User: The target is an FkbM methyltransferase domain-containing protein from Chryseobacterium, possibly just one domain of it, and the binder is an antibody Fv.

Target sequence: MKIDVEGYEAVVILGNKEIILKNRPVIFSEYDRQWISEEGSYTPDDLFNFFNDNKFEIYSRVHNKVIQKSDFPNVFQDNWIIKPINVELN

Starting design: VH: EVQLVESGGGLVQPGGSLRLSCAASGLTFDDSSMRWVRQAPGKGLEWVSLISRVGVPYYADSVKGRFIISRHNSKNILYLQMNSLRAEDTAVYFCARFVYRQKKIVWGQGTAVTVSA VL: DIQLTQSPSFLSASVGDRVTITCRASQGIQILLAWYQQKPGRAPKLLIYAASNLQSGVPSRFSGSGSGTVFTLTISSLQPEDFATYYCQQTIKFPRTFGQGTKLEIK

The predicted pose of the binder on its target:
Amino acid sequence: MKIDVEGYEAVVILGNKEIILKNRPVIFSEYDRQWISEEGSYTPDDLFNFFNDNKFEIYSRVHNKVIQKSDFPNVFQDNWIIKPINVELN
Amino acid sequence: EVQLVESGGGLVQPGGSLRLSCAASGLTFDDSSMRWVRQAPGKGLEWVSLISRVGVPYYADSVKGRFIISRHNSKNILYLQMNSLRAEDTAVYFCARFVYRQKKIVWGQGTAVTVSA
Amino acid sequence: DIQLTQSPSFLSASVGDRVTITCRASQGIQILLAWYQQKPGRAPKLLIYAASNLQSGVPSRFSGSGSGTVFTLTISSLQPEDFATYYCQQTIKFPRTFGQGTKLEIK
């Protein structure tokens, strides 16, 4: 399942946590640290931590890699591909 | 085209109260964060308050505890309740709307507040 | 609170000049700095966001740079309509704060 998120990325994503956690979609999202901060409902950290804490990875199209927590302070404007992490045991 | 109209300014005594309103015609507030910025005569801009799309308020230290920002989304009205007014609150008060999808800030014309004995 | 100090506070220049205004932050703000233009009797206008990004509809003679604590606004070839006061604003923390302003006068 794929979900394209344009505009309201933080508000749309964090306002629909239950649906995202249940369905575990692939999400295509714009990211802009300035405009998330300017809007004021959520922080950029709120957005990153939601995915990082719930077994999603964030691929940065600008930095051409999966973002680690140590990378995030330097991610300002980007396009993200967010994918659930498959953890297969047995 | 002007999207925001402030009102409620005027002359008030120190210690008094005043409520500013900012109305938007033809727009929905539910996609916007709203803010107040003031400018004393001949002085620079001072950020006063913001209320986010989801209703989280923020205040400058100079007004915290005295001013209350609120919004009524169905009426497209932003309020600033100003209590315990002081001479240093004298300013033109601008409301501004941040439209996230457009990456755009729209400003009102300002309303003047004078706090004087 | 984060204090922003602009220099110079006043600037006089001729049409066609290159003008540079500096904003210094009291602590690191990454790139989360905006520049505003304000003409007398009018509301402010956003010029630059995230230190270097030009707002839609703003002439390309305006540019911004900087990160951390020192930021600049540059007007590459001053026009008569650029007579205004310019403000920086940090957007990393609440409360938001503006610089004290730089008044640009045309000779």

What does the site look like?

Model: It centers on the target's helical stretch from Arg33 to Glu39, with exposed Trp35 and acidic Glu38 and Glu39. Nearby loops contribute Tyr8, Gly40 to Tyr42, and Phe76. Antibody numbering runs sequentially along each chain. All structures and binding changes here come from computation, not experiment.

User: What does VL I31W do in CDR-L1?

Model: This mutant is predicted to bind far more weakly than the start. VL Ile31 rests against target Phe76. Tryptophan may be too bulky there, though the mutant has no reliable pose to show it.

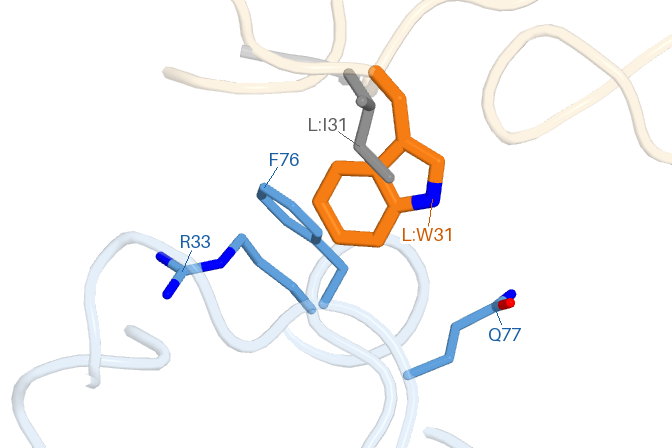
VL I31W near target Arg33, Phe76 and Gln77, with the old side chain gray, the new one orange and target residues blue. Here and below, any dashes link polar atoms that lie close in one sampled model; the text goes by what most predictions agree on, which may be fewer bonds.

User: And VL I31T together with VL A50I, in CDR-L2?

Model: The pair comes out behind in the prediction. Threonine offers target Phe76 less nonpolar surface, and isoleucine could crowd target Gln34, which VL Ala50 touches. The pose is uncertain, and neither edit can be singled out.

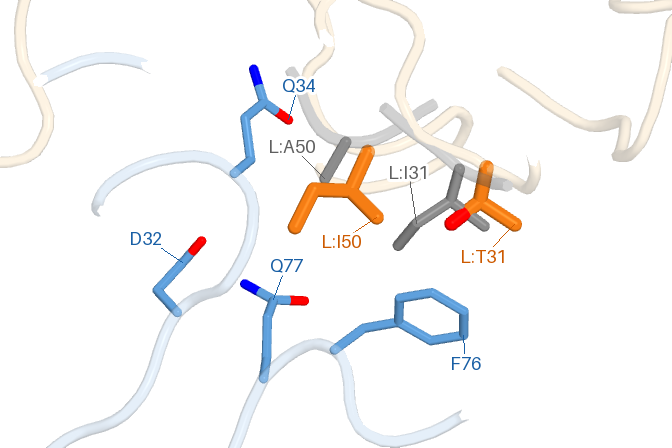
VL I31T and A50I near target Asp32, Gln34, Phe76 and Gln77.

User: What about VL T91D in CDR-L3?

Model: It is predicted to destabilize the complex. VL Thr91 hydrogen-bonds to target Gln34 and lies against Glu38. The new contacts are unresolved, but a negative charge beside that glutamate would plausibly be repelled.

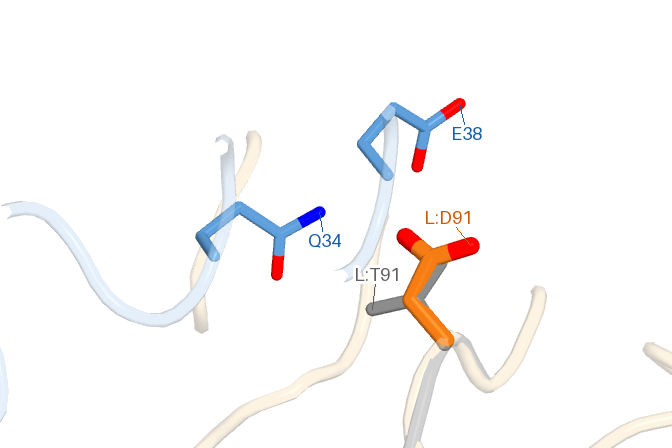
VL T91D laid onto the earlier design's pose, with target Gln34 and Glu38.

User: How does VH F98L fare in CDR-H3?

Model: It is predicted to bind more tightly and becomes the running best. Leucine touches target Trp35, Glu38 and Glu39, just as phenylalanine does, so the contacts alone don't explain the gain. A smaller, more flexible nonpolar side chain may simply fit better.

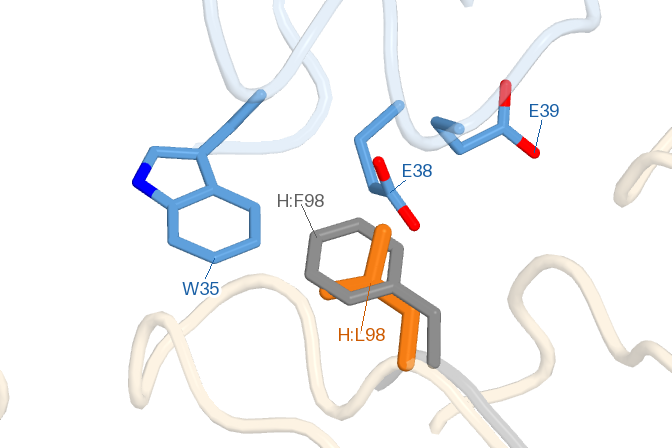
VH F98L with target Trp35, Glu38 and Glu39.

User: Suppose we add VL A50T and, in CDR-L3, VL R96N.

Model: That mutant falls behind the running best in the prediction. VL Thr50 gains hydrogen bonds to target Gln34, but VL Thr91 loses its own. VL Asn96 also gives up arginine's bond to the target's Ser37 backbone. The losses seem to outweigh the gains, though the edits' shares are unknown.

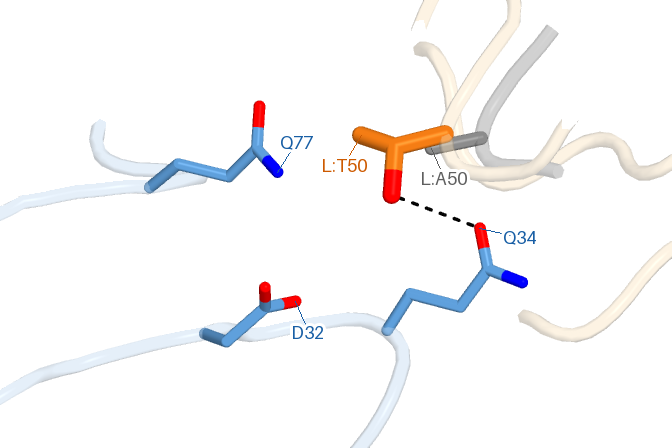
VL A50T with target Asp32, Gln34 and Gln77.

User: What happens with VH R35N in CDR-H1?

Model: Binding is predicted to weaken. VH Arg35 forms a salt bridge with target Glu38 and hydrogen-bonds to its backbone. Asparagine, shorter and uncharged, keeps no lasting contact, which suggests that reach and charge matter here.

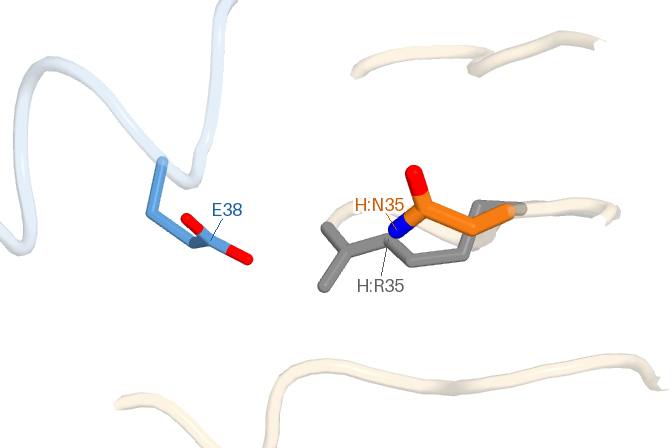
VH R35N with target Glu38.

User: And VH L98R?

Model: This edit is predicted to be severely damaging. VH Leu98 sits against target Trp35, Glu38 and Glu39, and with arginine the complex cannot be placed reliably. Despite the nearby acids, this spot probably suits nonpolar packing better than a long, charged side chain.

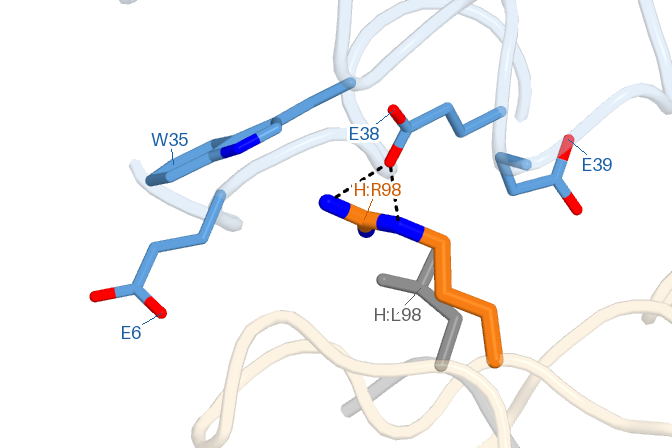
VH L98R near target Glu6, Trp35, Glu38 and Glu39.

User: What does VH S52V do in CDR-H2?

Model: It comes out behind in the prediction. Valine still touches target Gly40 and Ser41 but lacks the hydroxyl that bonds to Ser41. Neighboring VH Arg53 and Val54 lose their backbone bonds to target Glu39 and Ser41 too. New contacts elsewhere apparently don't compensate.

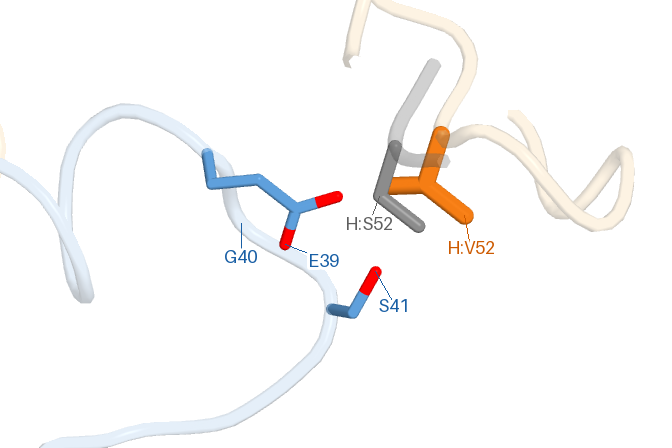
VH S52V with target Glu39, Gly40 and Ser41.

User: How about VL Q30I in CDR-L1?

Model: It is predicted to be advantageous and joins VH F98L in the running best. Glutamine only grazes target Arg33, Pro73 and Phe76, whereas isoleucine settles against Phe76, as VL Leu32 now does. Covering that aromatic ring likely helps, although other contacts shift, including lost packing on target Gln34.

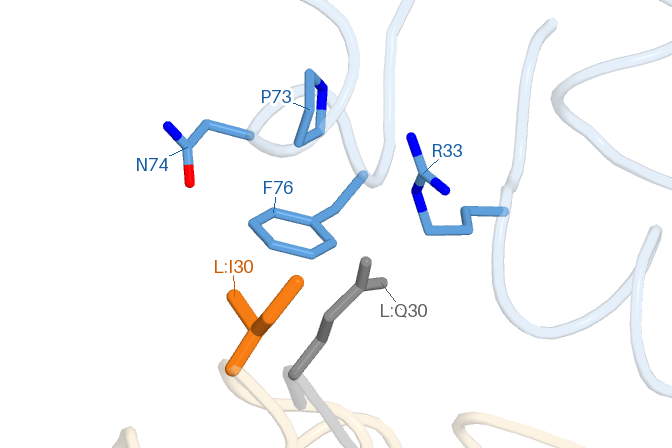
VL Q30I near target Arg33, Pro73, Asn74 and Phe76.

User: What about VH V54L in CDR-H2 with VL F94Y in CDR-L3?

Model: Together they are predicted to stabilize the complex, and both carry forward. VH Leu54 keeps the backbone bond to target Ser41 and extends to Tyr42. VL Phe94 only brushes the target, while tyrosine's hydroxyl bonds to the Ser37 backbone. Either edit, or both, could be responsible.

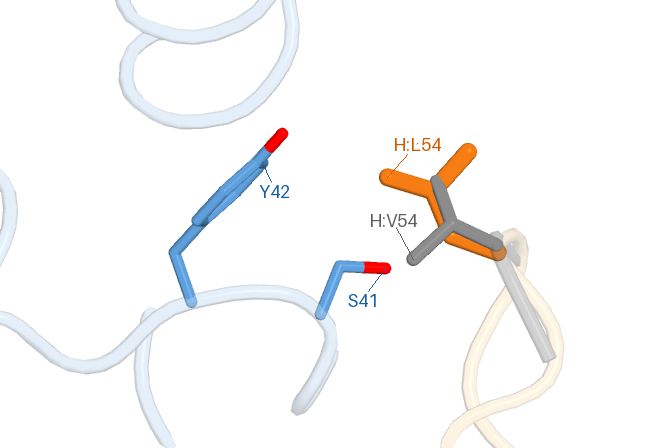
VH V54L with target Ser41 and Tyr42.

User: And VL I31K?

Model: It is predicted to be tolerated, with no clear gain, so the running best stands. Lysine still lies against target Phe76, presumably using its hydrocarbon stem in place of isoleucine's.

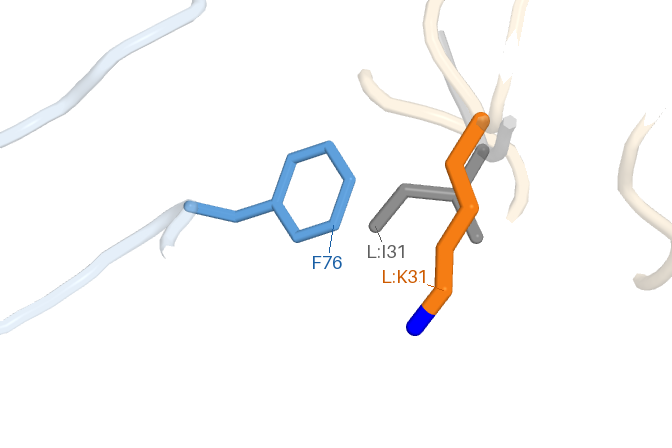
VL I31K with target Phe76.

User: What does VL Y94H do?

Model: The mutant is predicted to bind much more weakly. Histidine may be too short to replace tyrosine's bond to the target's Ser37 backbone. With no trustworthy pose, and phenylalanine serving earlier without that bond, the size of the drop is unexplained.

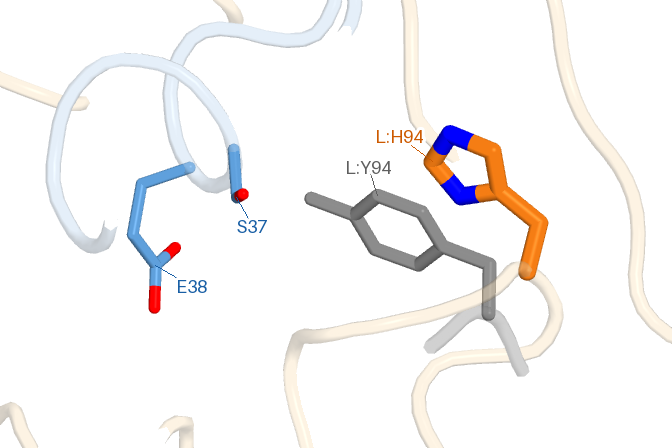
VL Y94H near target Ser37 and Glu38.

User: What if VL I31K comes with VH R53S in CDR-H2?

Model: The pair comes out level in the prediction and is not kept. VH Ser53 loses arginine's packing on target Tyr8, but retains the backbone bond to Glu39 and adds a side-chain bond to it, perhaps an even trade. VL Lys31 again touches target Phe76.

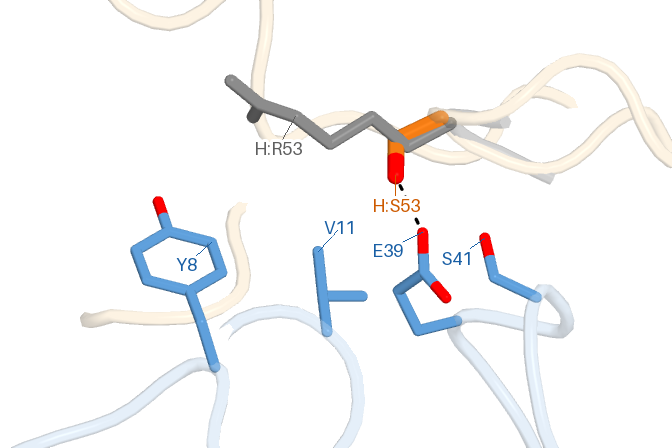
VH R53S with target Tyr8, Val11, Glu39 and Ser41.

User: And VH R101S in CDR-H3?

Model: Predicted binding is about unchanged, so the running best stays. Serine drops arginine's bond to the target's Glu6 backbone, while VH Asp30 gains one to target Tyr8. The arginine's contact appears dispensable or easily offset.

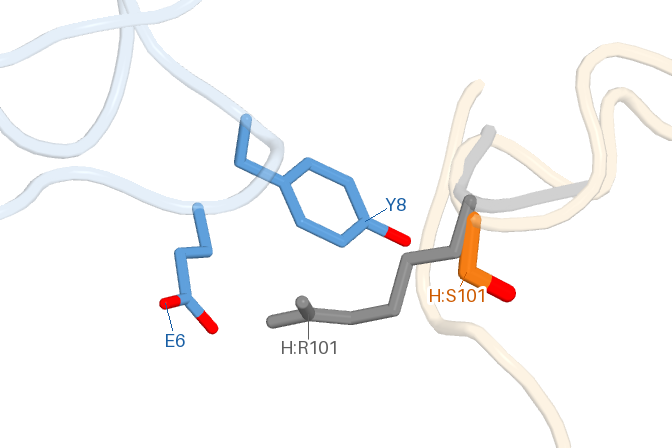
VH R101S with target Glu6 and Tyr8.

User: How does VH F29L, in CDR-H1, fare with VH S52L?

Model: This mutant comes out far behind in the prediction, and its pose is unclear. Leucine at VH 52, like valine, cannot make serine's bond to target Ser41 and may crowd the loop. VH Phe29 has no lasting target contact but could support CDR-H1, so either edit may contribute.

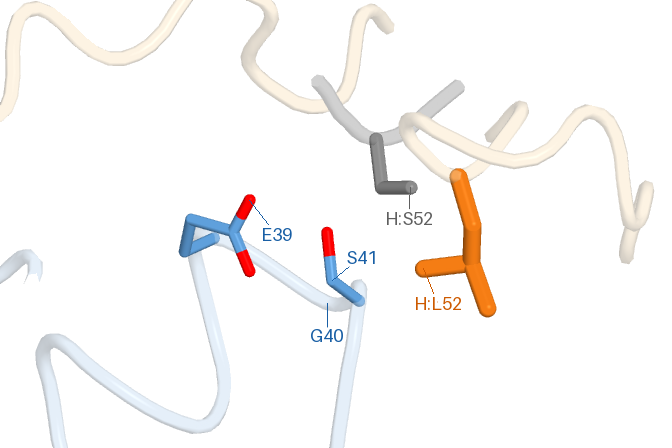
VH S52L near target Glu39, Gly40 and Ser41.

User: Which design is best overall?

Model: The one carrying VH F98L, VH V54L, VL Q30I and VL F94Y. It is predicted to bind far more tightly than the start, with moderate confidence in the modelled interface.

Final design: VH: EVQLVESGGGLVQPGGSLRLSCAASGLTFDDSSMRWVRQAPGKGLEWVSLISRLGVPYYADSVKGRFIISRHNSKNILYLQMNSLRAEDTAVYFCARLVYRQKKIVWGQGTAVTVSA VL: DIQLTQSPSFLSASVGDRVTITCRASQGIIILLAWYQQKPGRAPKLLIYAASNLQSGVPSRFSGSGSGTVFTLTISSLQPEDFATYYCQQTIKYPRTFGQGTKLEIK

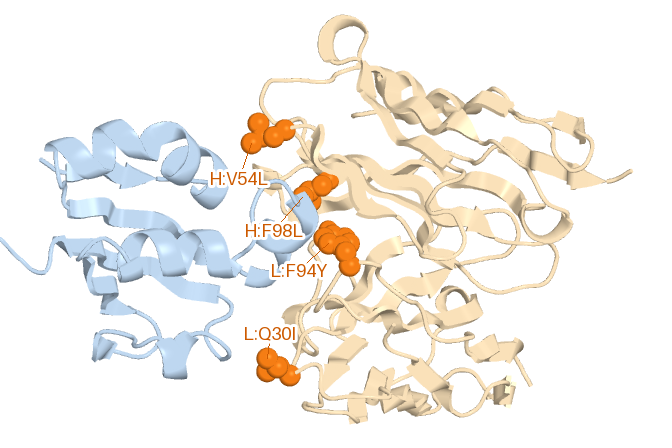
The whole final complex, with the target pale blue, the binder pale orange and side chains that differ from the start as orange spheres.

User: What does this target want from a binder?

Model: The predictions favor nonpolar side chains of moderate size on its aromatic residues: leucine at VH 98 against Trp35, isoleucine at VL 30 against Phe76, and possibly leucine at VH 54 against Tyr42. VH Tyr100 and VL Tyr49 also cover Trp35, though neither is varied here.

Around that packing, they favor specific polar partners: VH Arg35 for target Glu38, a small serine at VH 52 for Ser41, VL Thr91 for Gln34, and VL Tyr94 and probably VL Arg96 for Ser37. VH 53 and VH 101 accept serine, and VL 31 accepts lysine.

They disfavor tryptophan at VL 31, aspartate at VL 91, histidine at VL 94 and larger nonpolar side chains at VH 52. Even beside the target's glutamates, positive charge needs the proper position: arginine is favored at VH 35 and strongly disfavored at VH 98.